Researcher: The target is the growth inhibitor MazF from Euryarchaeota: MRRSRGDIWFVDLADARGHEQSGLRPAVVLAVSHGGMTIVVPLTTTPAAFSFPHTHGIERSSQNGLSSNSAALVFQIVALSQDRFVRKIGRCSVEDMEAIRVLLKDLLLLE

The starting binder is a nanobody, numbered sequentially along its chain: DVQLVESGGGLVQPGGSLRLSCAASESISEFEPSAWYRQGPGEQRELVAVIDSGGETTYADSVKGRFTISRDNAKNMVYLLMSNLRPEDTAVYYCNRGENVPWGQGTQVTVSS

A model of the two together, with the target as the first chain:
């Protein structure tokens, strides 16, 4: 299965640590490494998450394949092995990718 | 809170079949995918099968062609039909009905000659 930056995939987070989202979740692909690890931002439909710092609301669309409006949990950025990627459901818009990038720069104190 | 109850497990010979059921105490959003996971002795829980809101299915390579996930929204049920069972399928099987639905107790499947 091939993953590209901007893809949205269902990913398996069943054994996610601590307070992270658990179970099968959509996630936005940010970076793919040659070691089989892929960096993603998980999405959630939990209403409270829309008000947390470093989250970005994404409206569902035919292009992104989301069933419901979702929040990108930028602060829960994580690297996943390829066996966690279940199925591609769509692609994130340029606008939403830029919003995530801005939040990552702020979160990670980048220029 | 929604509670999940898995059932239908048991002891079966290699090559046998079982049908697992997952009941939920309340309706689950039709937009959430449903899934089956399994956990063998000393192993981490692994994804086995997924059915999304549109009815499209995805399977782990180890079970493709042998297992079938299905859903009955009217009865608020998810099923796993397992055929041609092998000893390596021995595990506790759990259903997952969404990000905020706690795991149930699971149902034990034991495949032994």
């Amino acid at each position: 299965m091939r993953r590209s930056r901007g893809d949205i995939w269902f990913v398996d987070l069943a054994d996610a640590r601590g307070h992270e989202q658990s179970g099968l979740r959509p996630a936005v692909v940010l970076a793919v490494s040659h070691g089989g690890m892929t960096i993603v931002v998980p999405l959630t439909t939990t209403p409270a998450a829309f008000s947390f710092p470093h989250t970005h609301g994404i409206e569902r669309s035919s292009q992104n394949g989301l069933s419901s409006n979702s929040a990108a949990l930028v602060f829960q950025i994580v690297a996943l092995s390829q066996d966690r990627f279940v199925r591609k459901i769509g692609r994130c818009s340029v606008e939403d990718m830029e919003a995530i990038r801005v939040l990552l720069k702020d979160l990670l104190l980048l220029e | 809170d929604v509670q999940l109850v898995e059932s239908g497990g048991g002891l079966v010979q290699p090559g046998g079949s079982l049908r697992l059921s997952c009941a939920a105490s309340e309706s689950i959003s039709e937009f959430e995918p449903s899934a089956w996971y399994r956990q063998g002795p000393g192993e981490q829980r692994e994804l086995v099968a997924v059915i999304d809101s549109g009815g499209e299915t995805t399977y782990a390579d180890s079970v493709k062609g042998r297992f079938t996930i299905s859903r009955d929204n009217a009865k608020n049920m998810v099923y796993l039909l397992m055929s041609n069972l092998r000893p390596e399928d021995t595990a506790v099987y759990y259903c997952n009905r969404g990000e905020n639905v706690p795991w149930g107790q699971g149902t034990q499947v034991t495949v032994s000659s």

How does it sit?

Modeller: All structures and binding effects here are computed, not measured. The binder's Pro33, Val50, Leu47 and Thr58 cover a hydrophobic strand patch formed by the target's Phe10, Leu24 and Val86. In CDR2, Asp52 forms a salt bridge with target Arg87. In CDR3, Glu99 hydrogen-bonds to target Thr44 and Thr46, and Asn100 to Thr46. Framework Tyr37 hydrogen-bonds to target Asp12.

Researcher: What is expected of E56G+T58I+N100F?

Modeller: Binding is likely impaired relative to the start, and no reliable pose emerges. Glu56 and Thr58 lay against target Arg87 and Val86, and phenylalanine's side chain cannot replace Asn100's hydrogen bond. Any of the three could be responsible.

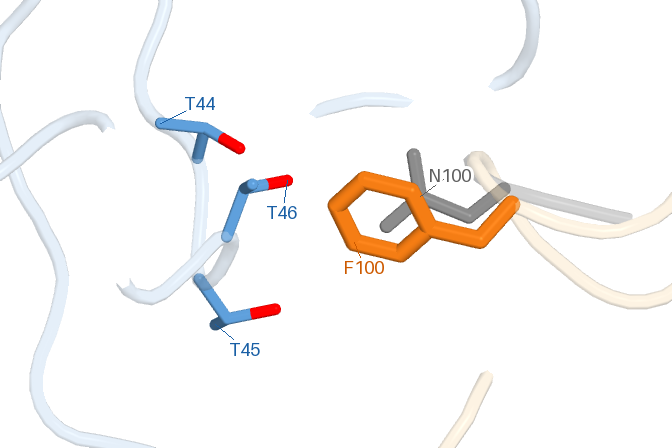
N100F, overlaid on the earlier pose near Thr44, Thr45 and Thr46, with the old side chain gray, the new one orange and target residues blue. Only one of the repeated predictions is pictured each time, with dashes for its possible hydrogen bonds; a bond that most other predictions lack is treated as absent in the text.

Researcher: My colleague thinks T58R+N96D+N100R binds more poorly than the start. Does it?

Modeller: Yes, in the prediction, and its placement is uncertain. Arg58 brings charge to a contact with target Val86, while Asp96 puts an acid near target Leu24. Both may suit these nonpolar neighbours poorly.

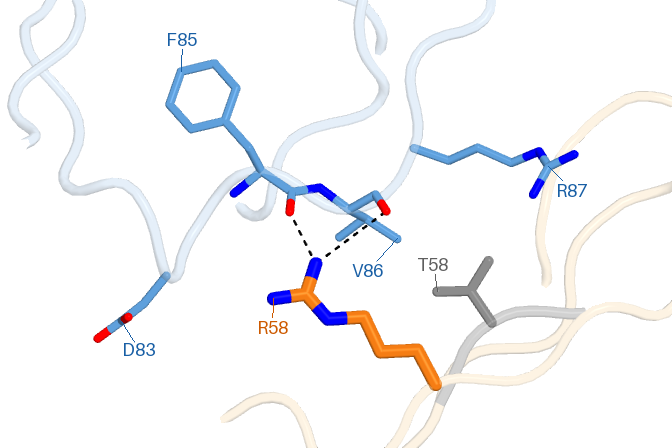
T58R with target Asp83, Phe85, Val86 and Arg87.

Researcher: True or false: F31L+E56K+E99R changes binding very little.

Modeller: False; predicted binding deteriorates, with no dependable pose. Lys56 could repel target Arg87, and Arg99 cannot accept the hydrogen bonds that a glutamate can.

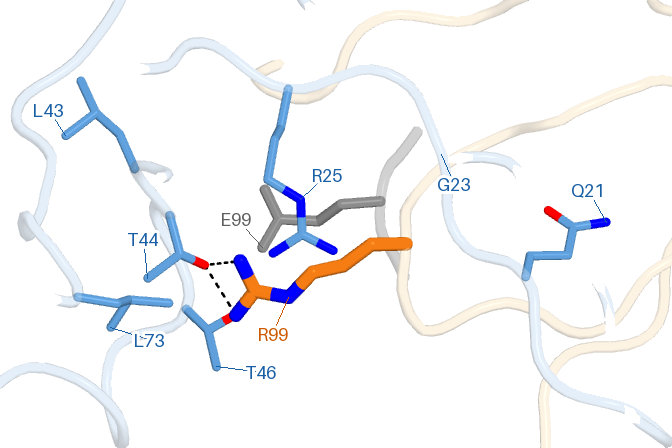
E99R with target residues including Arg25, Thr44 and Thr46.

Researcher: Does F31Y+D52V+N100Y compromise binding?

Modeller: Yes, it is expected to, and the binder finds no clear position. Valine cannot keep Asp52's salt bridge to target Arg87, though the two added tyrosines may also contribute.

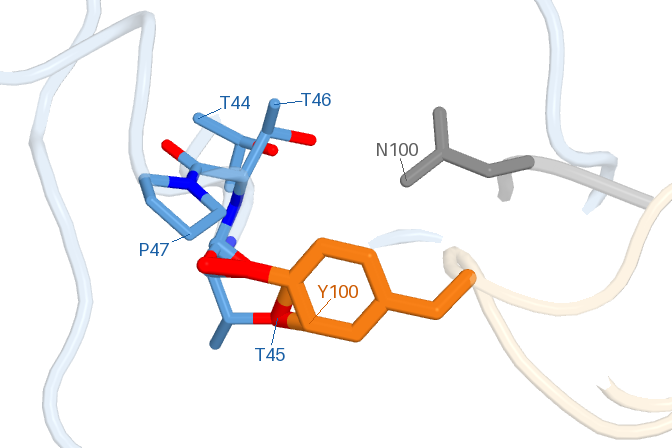
N100Y beside target Thr44 through Pro47.

Researcher: Where does P33W+D52Y+E99Y land?

Modeller: Below the start in the prediction, without a trustworthy pose. Aromatics replace two interacting acids, and tryptophan may crowd Pro33's place against target Phe10 and Leu24.

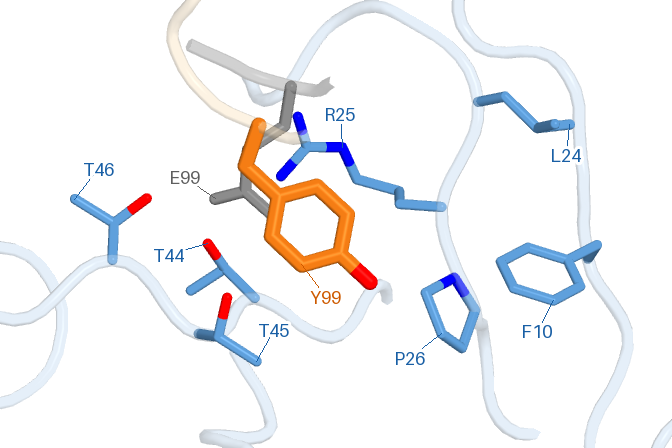
E99Y with target residues including Arg25, Thr44 and Thr46.

Researcher: What is the outlook for E32Q+A35T+E56I?

Modeller: Likely much improved, so it becomes the current lead. In CDR1, Glu32 only grazed target Thr45, whereas Gln32 hydrogen-bonds to it, and Thr35 reaches target Leu24, which alanine did not. Ile56 still rests on target Arg87, so that contact needs no acid. Glu99 also gains a hydrogen bond to target Thr45. No one mutation can take the credit.

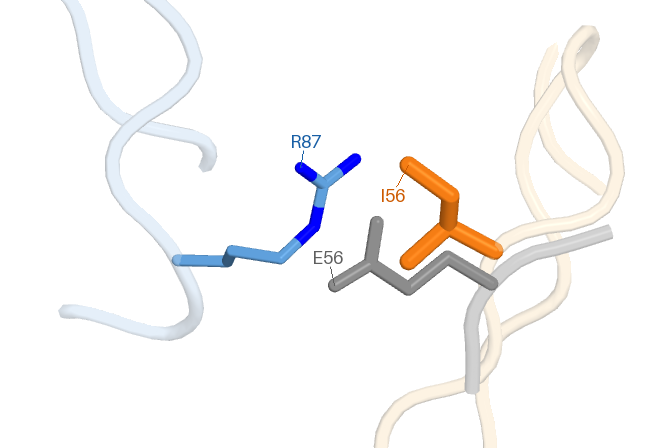
E56I beside target Arg87.

Researcher: Is my colleague right that F31M+D52R+V101T binds more poorly than the current lead?

Modeller: Yes, far more poorly by prediction, with no settled pose. Arg52 puts a positive charge where aspartate paired with target Arg87. Repulsion is plausible, though the other mutations are not cleared.

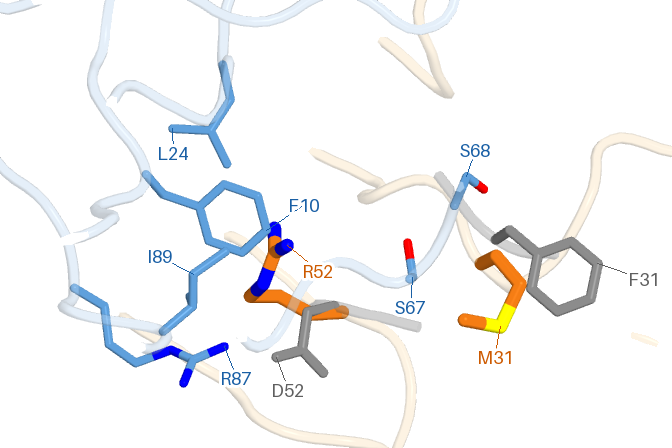
D52R and F31M, overlaid on the earlier pose near target Phe10, Ser67 and Arg87.

Researcher: True or false: G54K makes little difference.

Modeller: False; modelled binding improves, and this is now the current lead. Gly54 had no stable contact, and Lys54 only brushes target Gly65, which hardly explains the gain. The effect may be indirect: neighbouring Ser53 gains a hydrogen bond to target Ser67, while Phe31 trades its backbone hydrogen bond there for packing.

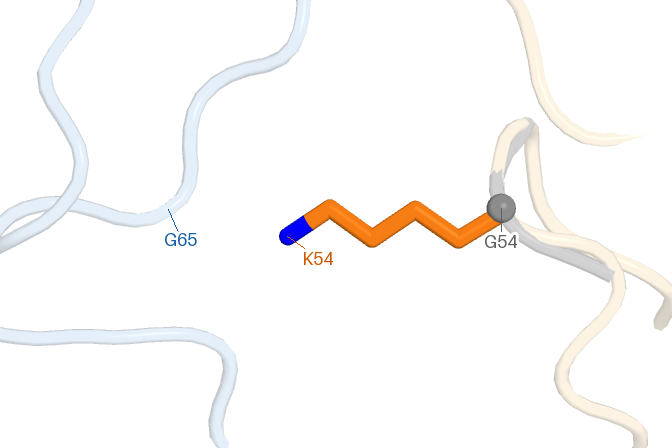
G54K near target Gly65.

Researcher: Is D52N detrimental?

Modeller: Yes, severely in the prediction, and no convincing pose remains. Asp52 touched target Phe10 and paired with Arg87. Asparagine is nearly the same size but neutral, so this single mutation suggests that the charge itself matters.

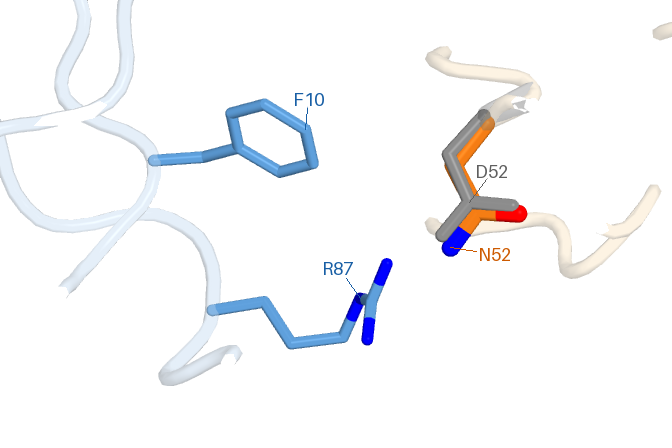
D52N, overlaid on the earlier pose beside target Phe10 and Arg87.

Researcher: Where does P33I+T58H+N100G fall?

Modeller: Far below the current lead, as computed, with its placement unresolved. It alters contacts with target Phe10, Leu24 and Val86 and removes the side chain bonding to Thr46. Their effects cannot be separated.

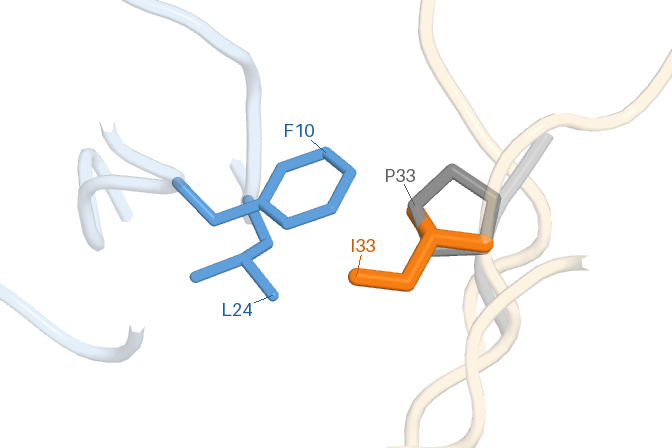
P33I beside target Phe10 and Leu24.

Researcher: What should we expect from D52Q+E99Q+N100S?

Modeller: Likely much impaired, and no firm pose appears. In the current lead, Glu99 forms a salt bridge with target Arg25 and hydrogen-bonds to Thr44, Thr45 and Thr46. The glutamines remove both that bridge and Asp52's, and polarity alone seems a poor substitute.

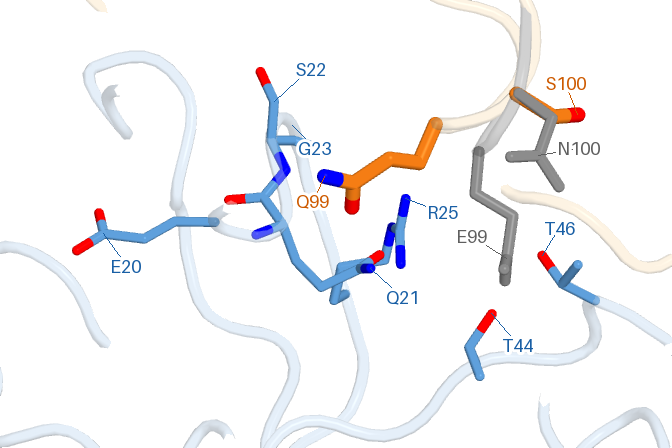
E99Q and N100S, overlaid on the earlier pose near target Arg25, Thr44 and Thr46.

Researcher: My colleague suspects P33L+T35S+V50I weakens binding. Do you agree?

Modeller: Yes, the predicted loss is large. Leu33 keeps proline's contacts and Ile50 adds target Val86 to Leu24, but Ser35, lacking threonine's methyl, scarcely reaches Leu24. The binder shifts, losing Gln32's hydrogen bond and the packing of Phe31 and Tyr37. This patch seems to need a close fit more than extra bulk.

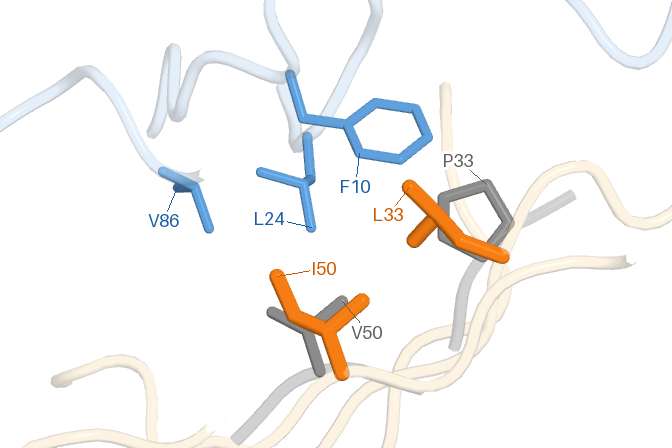
P33L and V50I with target Phe10, Leu24 and Val86.

Researcher: True or false: F31T+S53T+N100Y leaves binding about the same.

Modeller: False; expected binding falls sharply. Thr31 largely loses phenylalanine's contact with target Ser67, while Thr53 keeps serine's hydrogen bond. Tyr100 bonds to the backbone of target Thr45 and Thr46 and lies against Pro47. However, Leu47 in the binder leaves target Val86 and Asp52 leaves Phe10, so those gains may cost fit elsewhere.

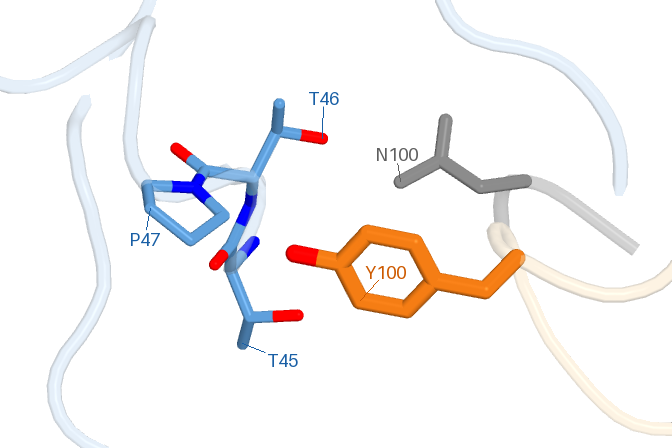
N100Y with target Thr45, Thr46 and Pro47.

Researcher: Does F31Y+S53Q+E99T compromise binding?

Modeller: Yes, heavily, according to the prediction, which yields no reliable pose. Short, neutral threonine is unlikely to sustain Glu99's network with target Arg25 and the threonines. Both contacts with target Ser67 are altered too.

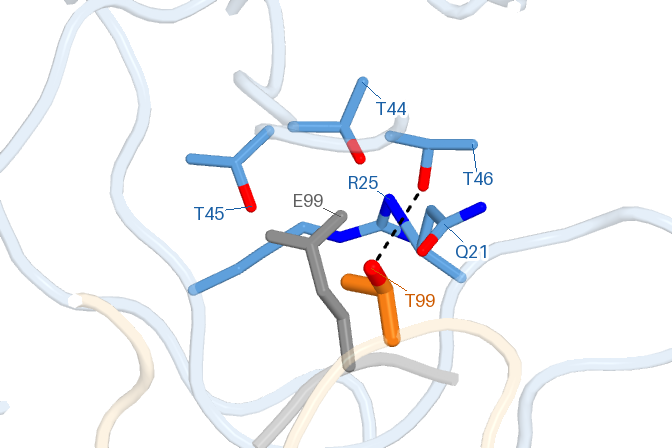
E99T with target Gln21, Arg25 and Thr44 through Thr46.

Researcher: Where does T35M land?

Modeller: On par in the prediction, so Thr35 stays. Methionine also packs against target Leu24, suggesting room for a longer side chain. Asn100 swaps its hydrogen bond with target Thr46 for bonds to Ser22, and Phe31 loses contact with Ser67.

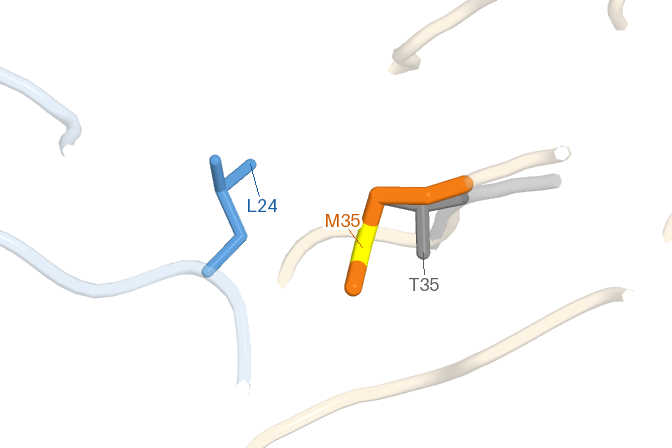
T35M beside target Leu24.

Researcher: What is the forecast for S29D+F31N+D52E?

Modeller: Likely improved, making it the current lead. Glu52 keeps aspartate's contacts with target Phe10 and Arg87, consistent with a need for negative charge. Asn31 lies against target Ser67 as phenylalanine did, and position 29 still makes no lasting contact. Leu47 loses target Val86, so the contacts do not explain the gain.

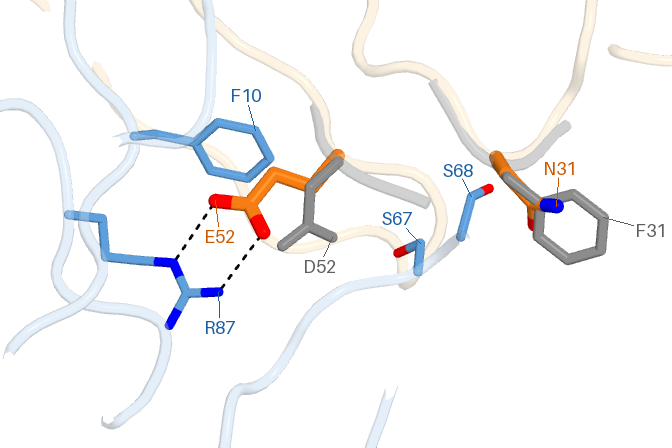
D52E and F31N with target Phe10, Ser67, Ser68 and Arg87.

Researcher: My colleague expects poorer binding from N31S+E52G+T58A. Is that so?

Modeller: Yes, much poorer in the model, with no secure placement. Glycine removes the salt bridge to target Arg87, and the other mutations shorten side chains touching target Ser67 and Val86.

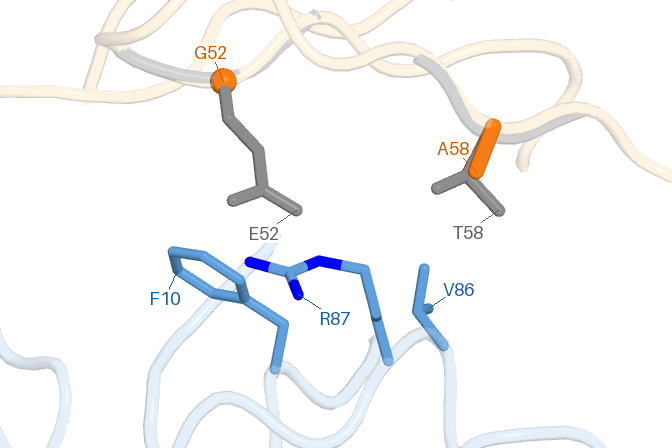
T58A and E52G, overlaid on the earlier pose near target Phe10, Val86 and Arg87.

Researcher: True or false: V50Q barely changes binding.

Modeller: False; predicted binding deteriorates greatly. Gln50 keeps valine's contact with target Leu24 and adds Val86, while Tyr37 and Trp103 gain contacts with the target loop from His19 to Gly23. Burying a polar amide against hydrophobic side chains probably costs more than these contacts return.

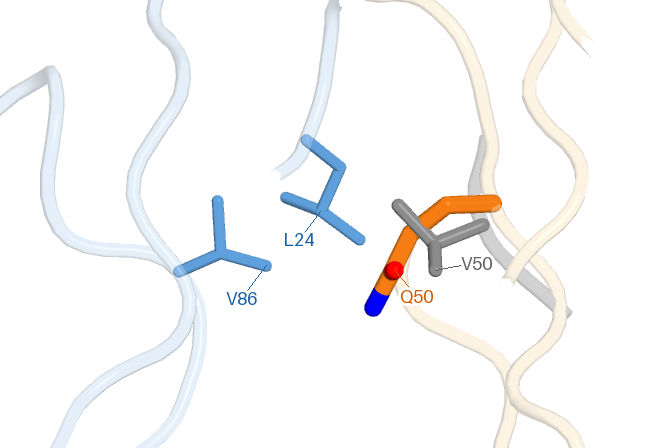
V50Q with target Leu24 and Val86.

Researcher: Which design is best overall?

Modeller: The one carrying S29D+F31N+E32Q+A35T+D52E+G54K+E56I, with a confidently modelled interface and far better predicted binding than the start: DVQLVESGGGLVQPGGSLRLSCAASESIDENQPSTWYRQGPGEQRELVAVIESKGITTYADSVKGRFTISRDNAKNMVYLLMSNLRPEDTAVYYCNRGENVPWGQGTQVTVSS

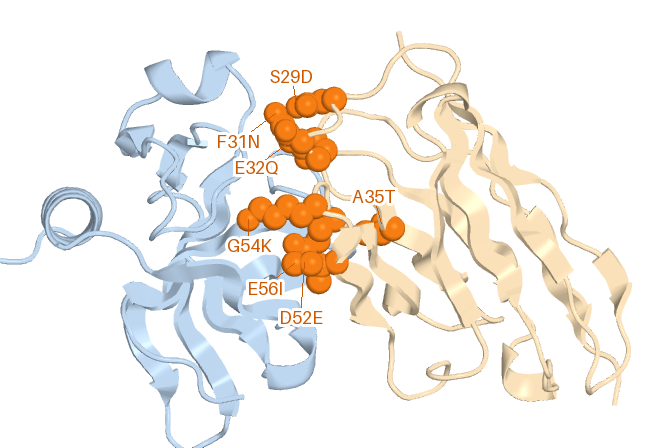
The final complex, with the target pale blue, the binder pale orange and side chains that differ from the start as orange spheres.

Researcher: What does this target want from a binder?

Modeller: The predictions favor an acid at binder position 52, facing target Arg87, and Glu99 facing target Arg25 and Thr44 through Thr46. The evidence for 52 is firmer, since 99 is never changed alone. Over target Phe10, Leu24 and Val86, they favor compact packing from Pro33, Val50 and Thr58, with threonine or methionine at 35.

Around that core, the best design has hydrogen bonds from Gln32, Tyr37, Ser53 and Asn100, along with Ile56 against target Arg87 and Lys54 at the rim. Position 31 need not be aromatic. The predictions argue against neutralizing or reversing either key acid, putting a polar amide at 50, or treating additional contacts as proof of a better fit.